Editing a minibinder against bacterial tryptophan–tRNA ligase

The binder covers a mostly helical surface of bacterial tryptophan–tRNA ligase, where hydrophobic side chains lie among polar and charged ones. Every structure and binding outcome here comes from computation, not experiment.

Target sequence: MSKSDPNQKSFITLLDEPKQLEKKIKSAVTDSEGIVRYDKENKPGIANLLTIYSVLGNISIAELEQKYEGKGYGEFKGDLANVVIEALKPIQDRYYELIESDELDRILDEGAEKAKTAQQTKC

Starting binder, 91 residues: HGGEEEEEEEEELIRLRAEIQQDPPALAIFLPILMFLLDPSYERELEEAMRRFPDAAEKAVEYVVKMLERQPELRDNAEELRRIWEEVRSQ

A model of the two together, with the target as the first chain:
Amino acid sequence: MSKSDPNQKSFITLLDEPKQLEKKIKSAVTDSEGIVRYDKENKPGIANLLTIYSVLGNISIAELEQKYEGKGYGEFKGDLANVVIEALKPIQDRYYELIESDELDRILDEGAEKAKTAQQTKC
Amino acid sequence: HGGEEEEEEEEELIRLRAEIQQDPPALAIFLPILMFLLDPSYERELEEAMRRFPDAAEKAVEYVVKMLERQPELRDNAEELRRIWEEVRSQ
Repeated sequence: MSKSDPNQKSFITLLDEPKQLEKKIKSAVTDSEGIVRYDKENKPGIANLLTIYSVLGNISIAELEQKYEGKGYGEFKGDLANVVIEALKPIQDRYYELIESDELDRILDEGAEKAKTAQQTKC
Repeated sequence: HGGEEEEEEEEELIRLRAEIQQDPPALAIFLPILMFLLDPSYERELEEAMRRFPDAAEKAVEYVVKMLERQPELRDNAEELRRIWEEVRSQ
């Protein structure tokens, strides 16, 4: 039913990947050095986590290295996971608003709306 | 020197981030960009999202590239993200 397609199309949802991102951060394989320092060649796992942290937290690599000086990867990953959750919260809130209206489905299906096939599959 | 310019750049980035947060398609691109930055094997998923929402992709890429370029260590990431977007938009 095309009207219920919003649930399935909207379920190809903007929000499935936040859970995957959080999971990848928590399970990220790092290194044995145990120091939060940006070194793309020798510490690519930490480097990628620092990159995400810097973009989402609007904080420089140097400031992050200083913030976690003398701290372990567990604290670093835990804090980063929280930063991710905070950054993605507006996405989740907006998604739930749209799923109760047809607005998100209309935005995503503008081509299908014009093509009439979405209307025909309704039946 | 640079203090006032940095403050104006910071305000511009805050405004751009707010624009992305108020635009569901731009928000939909933002997440694949983050997944790609964390794990480059997500490049295909990012490209597909960019093709689906090209105007939104331009917005999201601009924001993330500007954030990355502020850090010398991250300029290679910014260049790669820009290259991916340029390839997608040229098709």

Each step edits the working design, meaning the best binder so far, and is compared with it. Edits carry forward only where stated. Target residues are always called target; all others belong to the binder.

Loop residue Q71 rests against target S60 and I61 and hydrogen-bonds to the latter's backbone. How does Q71L affect binding?

Prediction: Very negatively, most likely. No reliable binding pose emerges, plausibly because leucine's side chain cannot make that hydrogen bond.

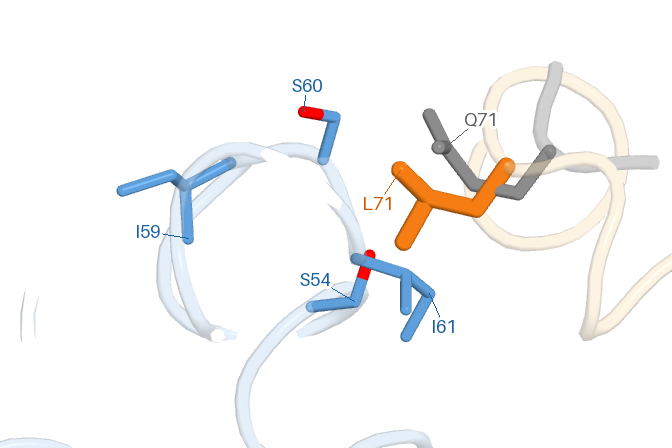
Q71L laid onto the earlier pose, with the old side chain gray, the new one orange, and target S54, I59, S60 and I61 blue. Dashes in these pictures mark polar contacts in a single prediction; the text counts only contacts that most of the models share.

L34 touches target L21, I52 and L56, while N77 hydrogen-bonds to target K40. Does L34Q+N77F disrupt association?

Prediction: Yes, severely, leaving the binder's placement uncertain. Either a polar amide among hydrophobic residues or the loss of asparagine's hydrogen bond could be responsible.

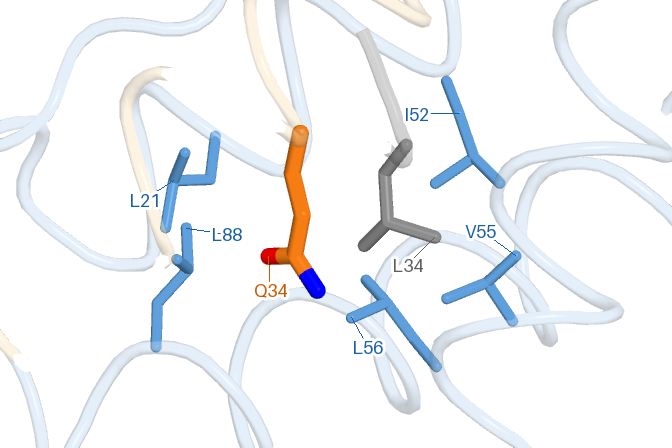
L34Q with target L21, I52 and L56.

L27 touches target I91; L38 touches target K24, N48 and I52. Is L27K+L38I a stronger or weaker binder than the working design?

Prediction: A weaker one. K27 still reaches target I91, and I38 meets target L21 and I52, keeping a backbone hydrogen bond to target N48. Nearby M35 and L37 lose contacts, so isoleucine's branching may disturb the packing, though neither edit is tested alone.

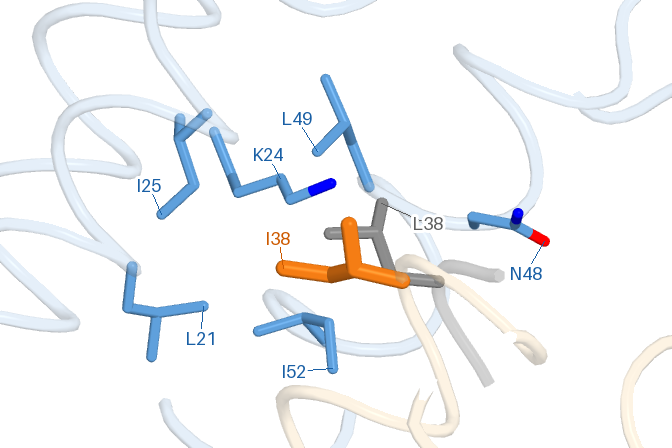
L38I with target L21, K24, N48 and I52.

L37, in helix 2, lies against target T51 and I52. Does L37S help or harm binding?

Prediction: It harms greatly, and no convincing complex forms. Serine is probably too small and polar to cover this patch.

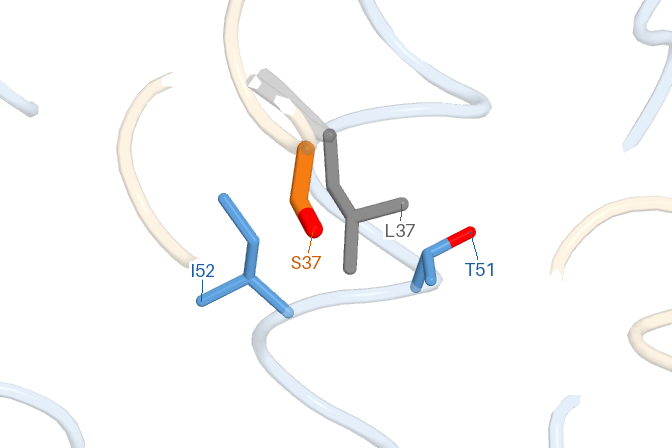
L37S with target T51 and I52.

L38 sits against target K24, N48 and I52, while R52 in helix 3 grazes target L108. What is the impact of L38G+R52E?

Prediction: Negative, most likely. G38 keeps only the backbone bond to target N48, E52 has no lasting contact, and L34 and M35 lose target L21. Removing leucine's side chain probably leaves a gap, although the charge reversal may contribute.

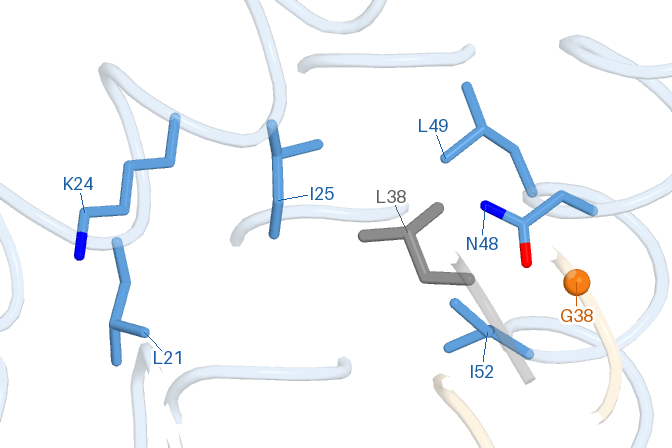
L38G with target K24, N48 and I52.

R17 in helix 1 brushes target A87, and Q71 bonds to the backbone of target I61. Does R17V+Q71I disrupt association?

Prediction: Yes, badly, with no dependable pose. The resemblance to Q71L points to glutamine's missing amide, without clearing R17V.

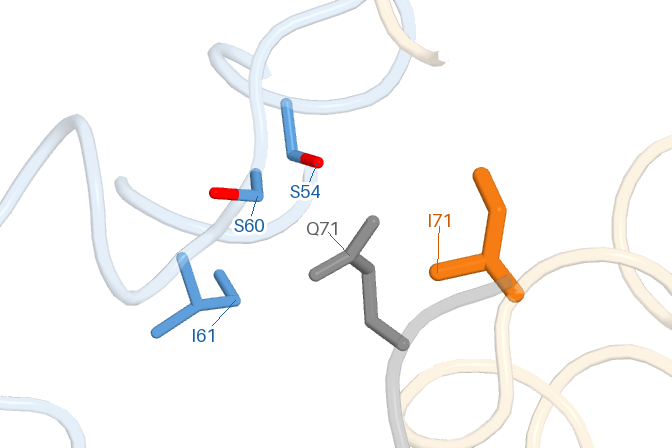
Q71I laid onto the earlier pose, with target S54, S60 and I61.

E73, in helix 5, contacts target Y38 and I61 and makes a backbone hydrogen bond to the former. Is E73H a stronger binder or a weaker one?

Prediction: Neither; it binds about equally. H73 keeps both interactions with target Y38 but loses target I61, while E45 gains a salt bridge to target K9. The backbone bond presumably does not require glutamate.

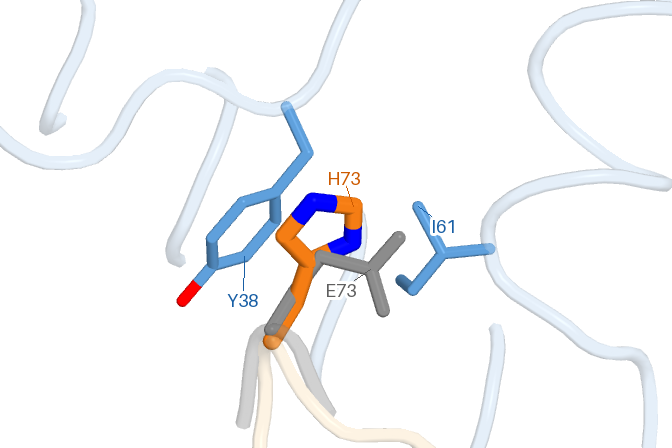
E73H with target Y38 and I61.

N77, also in helix 5, hydrogen-bonds to target K40. Does N77Y help or harm?

Prediction: It harms greatly, and the binder cannot be placed reliably. As with phenylalanine earlier, an aromatic ring seems a poor substitute for this small amide.

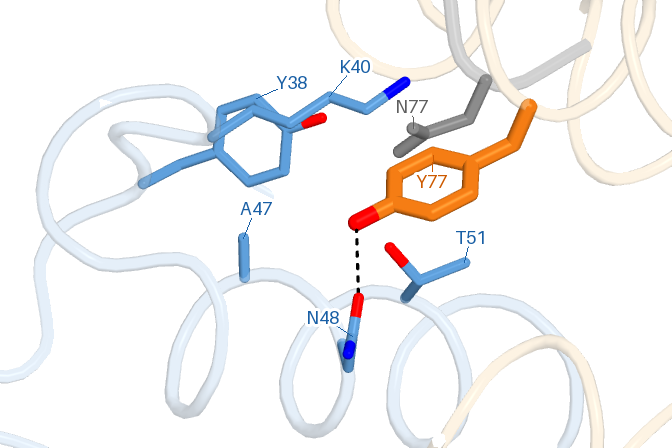
N77Y with target Y38, K40 and N48.

E10 hydrogen-bonds to target N58, and Y63 skims target V55. How does E10D+Y63P affect binding?

Prediction: Negatively, most likely. Neither new residue holds a contact. Aspartate may fall short of its partner, and proline may distort helix 4.

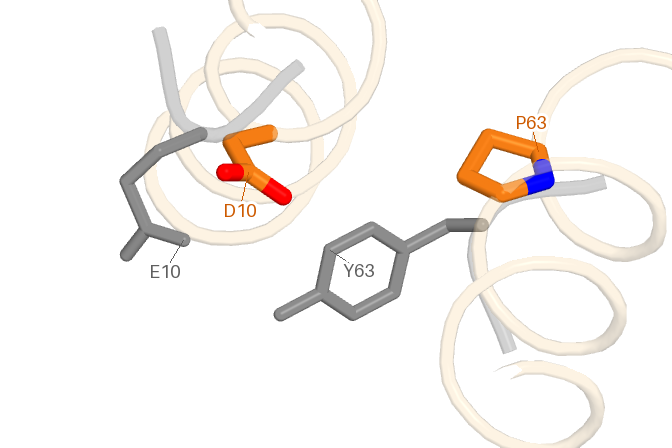
E10D+Y63P, with the old binder laid onto the new pose and no target residue close enough to draw.

L68, in helix 4, leans on target V55. Does L68F disrupt association?

Prediction: Yes, severely; no trustworthy pose remains. Both side chains are hydrophobic, so the ring's bulk or shape is the likely problem.

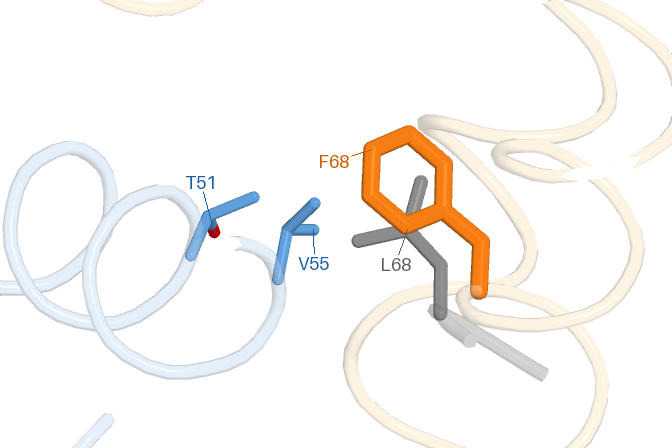
L68F with target T51 and V55.

R70, further along helix 4, hydrogen-bonds to target N58. Does R70E make a stronger or weaker binder?

Prediction: A weaker one. E70 loses touch with the target, perhaps because glutamate cannot donate a hydrogen bond as arginine does.

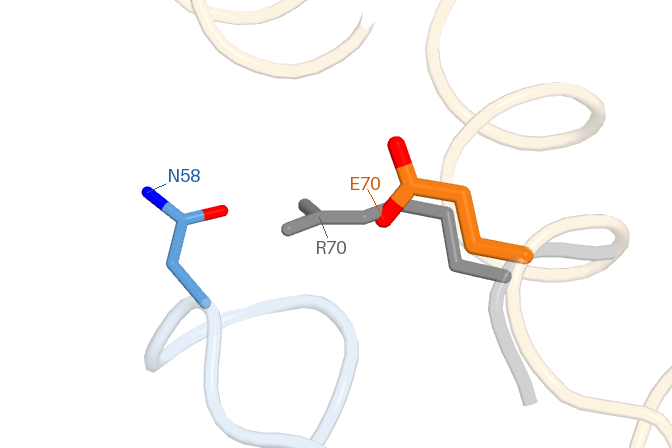
R70E with target N58.

Neither Q22 in helix 1 nor F36 in helix 2 consistently touches the target. Does Q22S+F36W help or harm?

Prediction: It helps, and becomes the working design. The new residues also lack steady contacts, and D39 stops packing against target K24, so the contacts do not explain the gain.

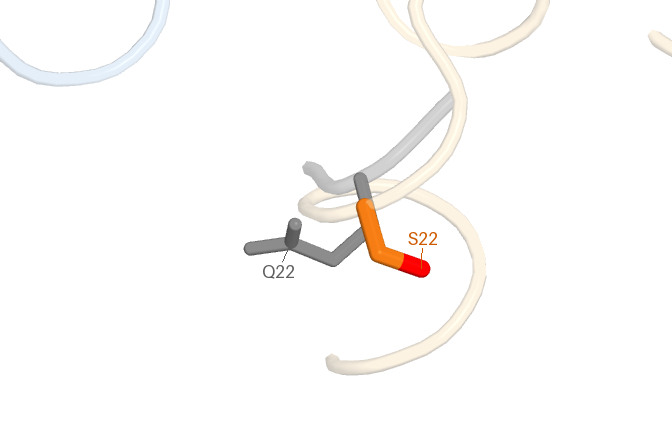
Q22S, with no target residue near enough to draw.

Y42 now just grazes target Q20 and K24, while E73 contacts target Y38 and I61. What is the impact of Y42W+E73Y?

Prediction: Strongly negative, most likely, with no credible pose. Since histidine is tolerated at 73, added bulk at either position is a likelier cause than lost charge.

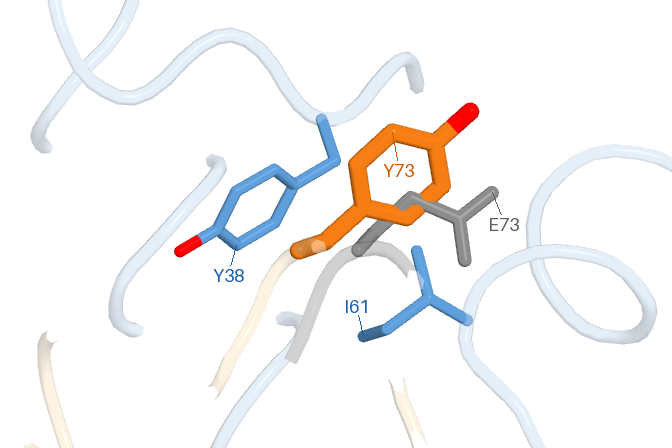
E73Y with target Y38 and I61.

P25, early in helix 2, rests on target I107. Does P25T disrupt association?

Prediction: No, it promotes association and joins the working design. T25 only brushes target F11; F30 gains target L88, and L34 loses target I52. Replacing rigid proline may let the helix settle differently.

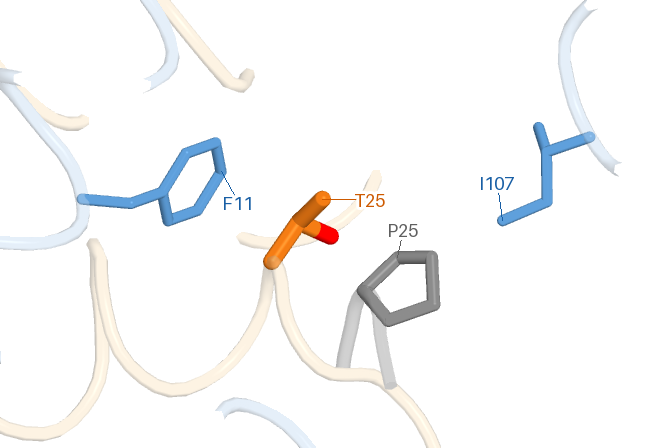
P25T with target F11 and I107.

L27 now contacts target L15, I91 and Q92, while P32, midway along helix 2, has no regular target partner. Is L27G+P32A stronger or weaker?

Prediction: A stronger binder, and both edits are kept. G27 lightly touches target L15 and I91, and A32 grazes target L14. Meanwhile A28 gains target L15 and L31 gains target L14 and L21, although some other contacts go. Less bulk at 27, a more regular helix without proline, or both may improve the fit.

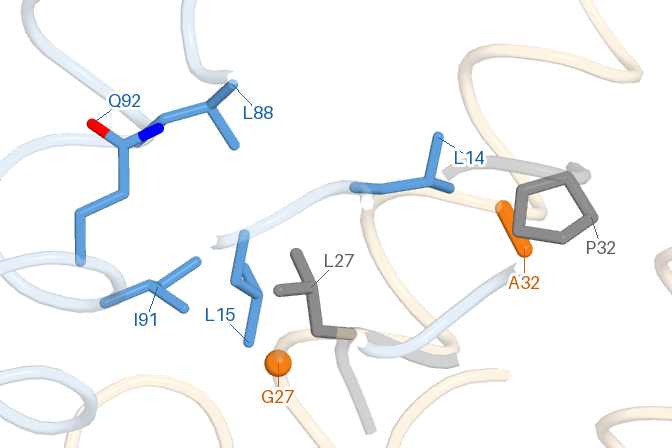
L27G+P32A with target L14, L15, I91 and Q92.

I20 in helix 1 touches target I91, and M35 in helix 2 spans target Q20, L21 and K24. Does I20A+M35I help or harm?

Prediction: It harms. A20 no longer reaches the target, I35 trades target Q20 for target E17, and P24, A28 and A49 lose contacts. Lost hydrophobic reach at 20 or lost flexibility at 35 could explain it.

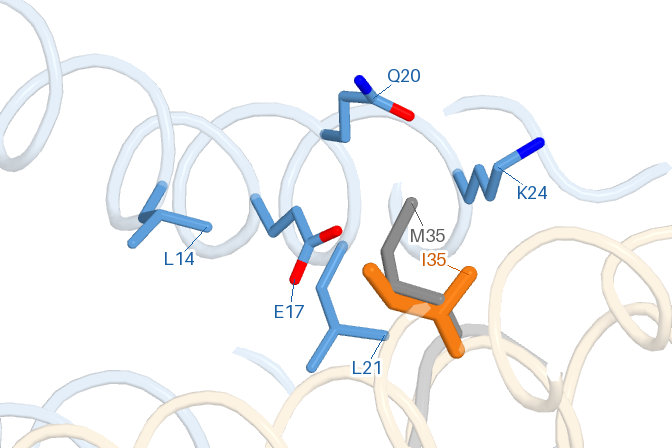
M35I with target E17, Q20, L21 and K24.

Q21 lies against target P90, and G27 skims target L15 and I91. How does Q21F+G27L affect binding?

Prediction: Negatively, most likely. L27 meets target I91, but F21 only grazes target A87. S22 loses a backbone bond that it now makes to target R94, and P24 loses target L98 and L104. Either larger side chain may push this region away.

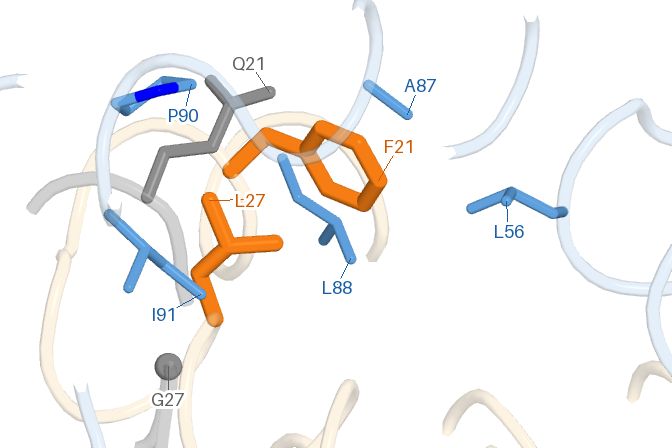
Q21F+G27L with target A87, P90 and I91.

Loop residue F53 nestles against target F11, L108 and G111. Does F53Y disrupt association?

Prediction: No, association is essentially unaffected. Y53 retains target F11 and L108, suggesting that the shared ring does the work.

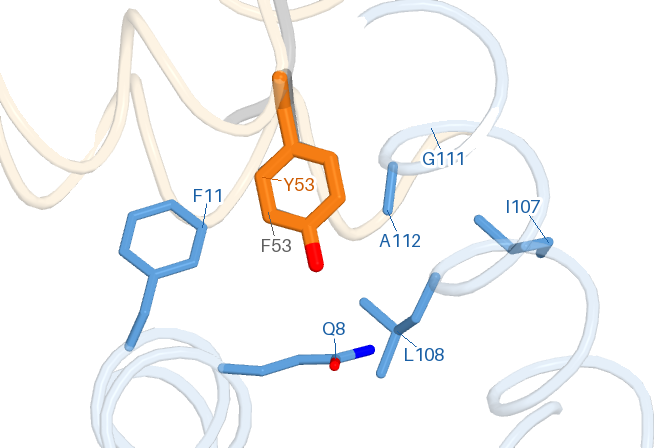
F53Y with target F11, L108 and G111.

T25 now brushes target I12, I107 and L108, while L38 contacts target L21, K24, I25, L49 and I52. Is T25R+L38F stronger or weaker?

Prediction: Neither; it binds comparably. R25 lies against target I107, and F38 meets target K24, A28, L49 and I52, keeping the backbone bond to target N48. The site seems to accept a ring, unless the two edits offset each other.

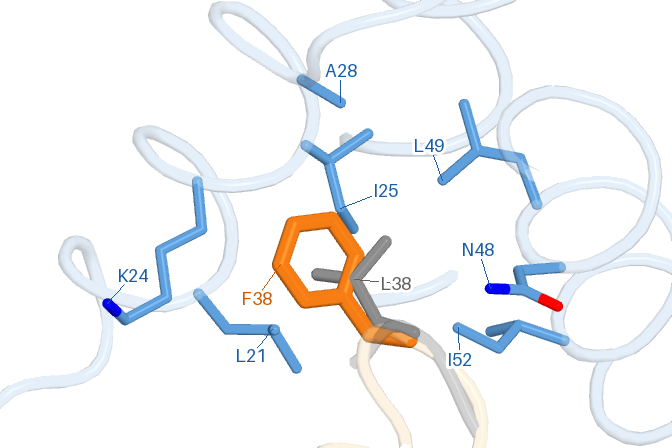
L38F with target K24, A28, L49 and I52.

The best design overall carries Q22S+P25T+L27G+P32A+F36W. It is predicted to bind far better than the start, with a confidently modelled interface.

Final binder: HGGEEEEEEEEELIRLRAEIQSDPTAGAIFLAILMWLLDPSYERELEEAMRRFPDAAEKAVEYVVKMLERQPELRDNAEELRRIWEEVRSQ

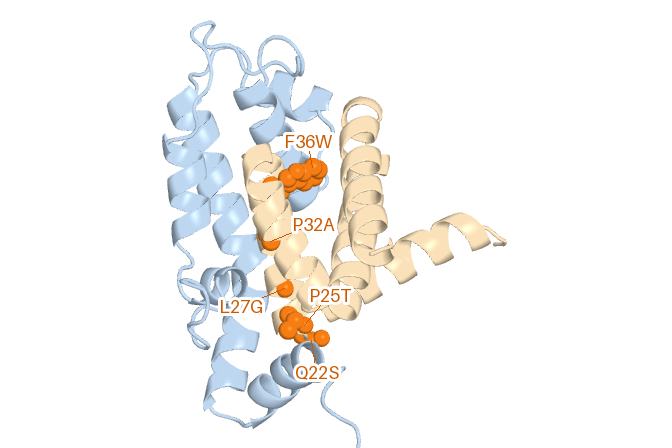
The final complex, with the target pale blue, the binder pale orange and side chains that differ from the start as orange spheres.

What does this target want from a binder?

The predictions favor a hydrophobic face on helix 2, with F30, L31, L34, M35, L37 and L38 covering the surface around target L21, I52 and L56. In paired edits, position 38 tolerates phenylalanine, while designs with glycine or isoleucine fare worse. I20, P24, A28 and an aromatic ring at 53 extend the coverage to target I91, L98 and F11. Elsewhere, the predictions favor leucine at 68 against target V55, and the hydrogen-bonding side chains R70, Q71 and N77, although their starting bonds are not evident in the final model.

The computed gains come from positions with little final contact: threonine at 25, glycine at 27 together with alanine at 32, and serine at 22 together with tryptophan at 36. The predictions argue against a small polar residue at 37, aromatic rings at 68 or 77, glutamate at 70, and hydrophobic replacements for Q71.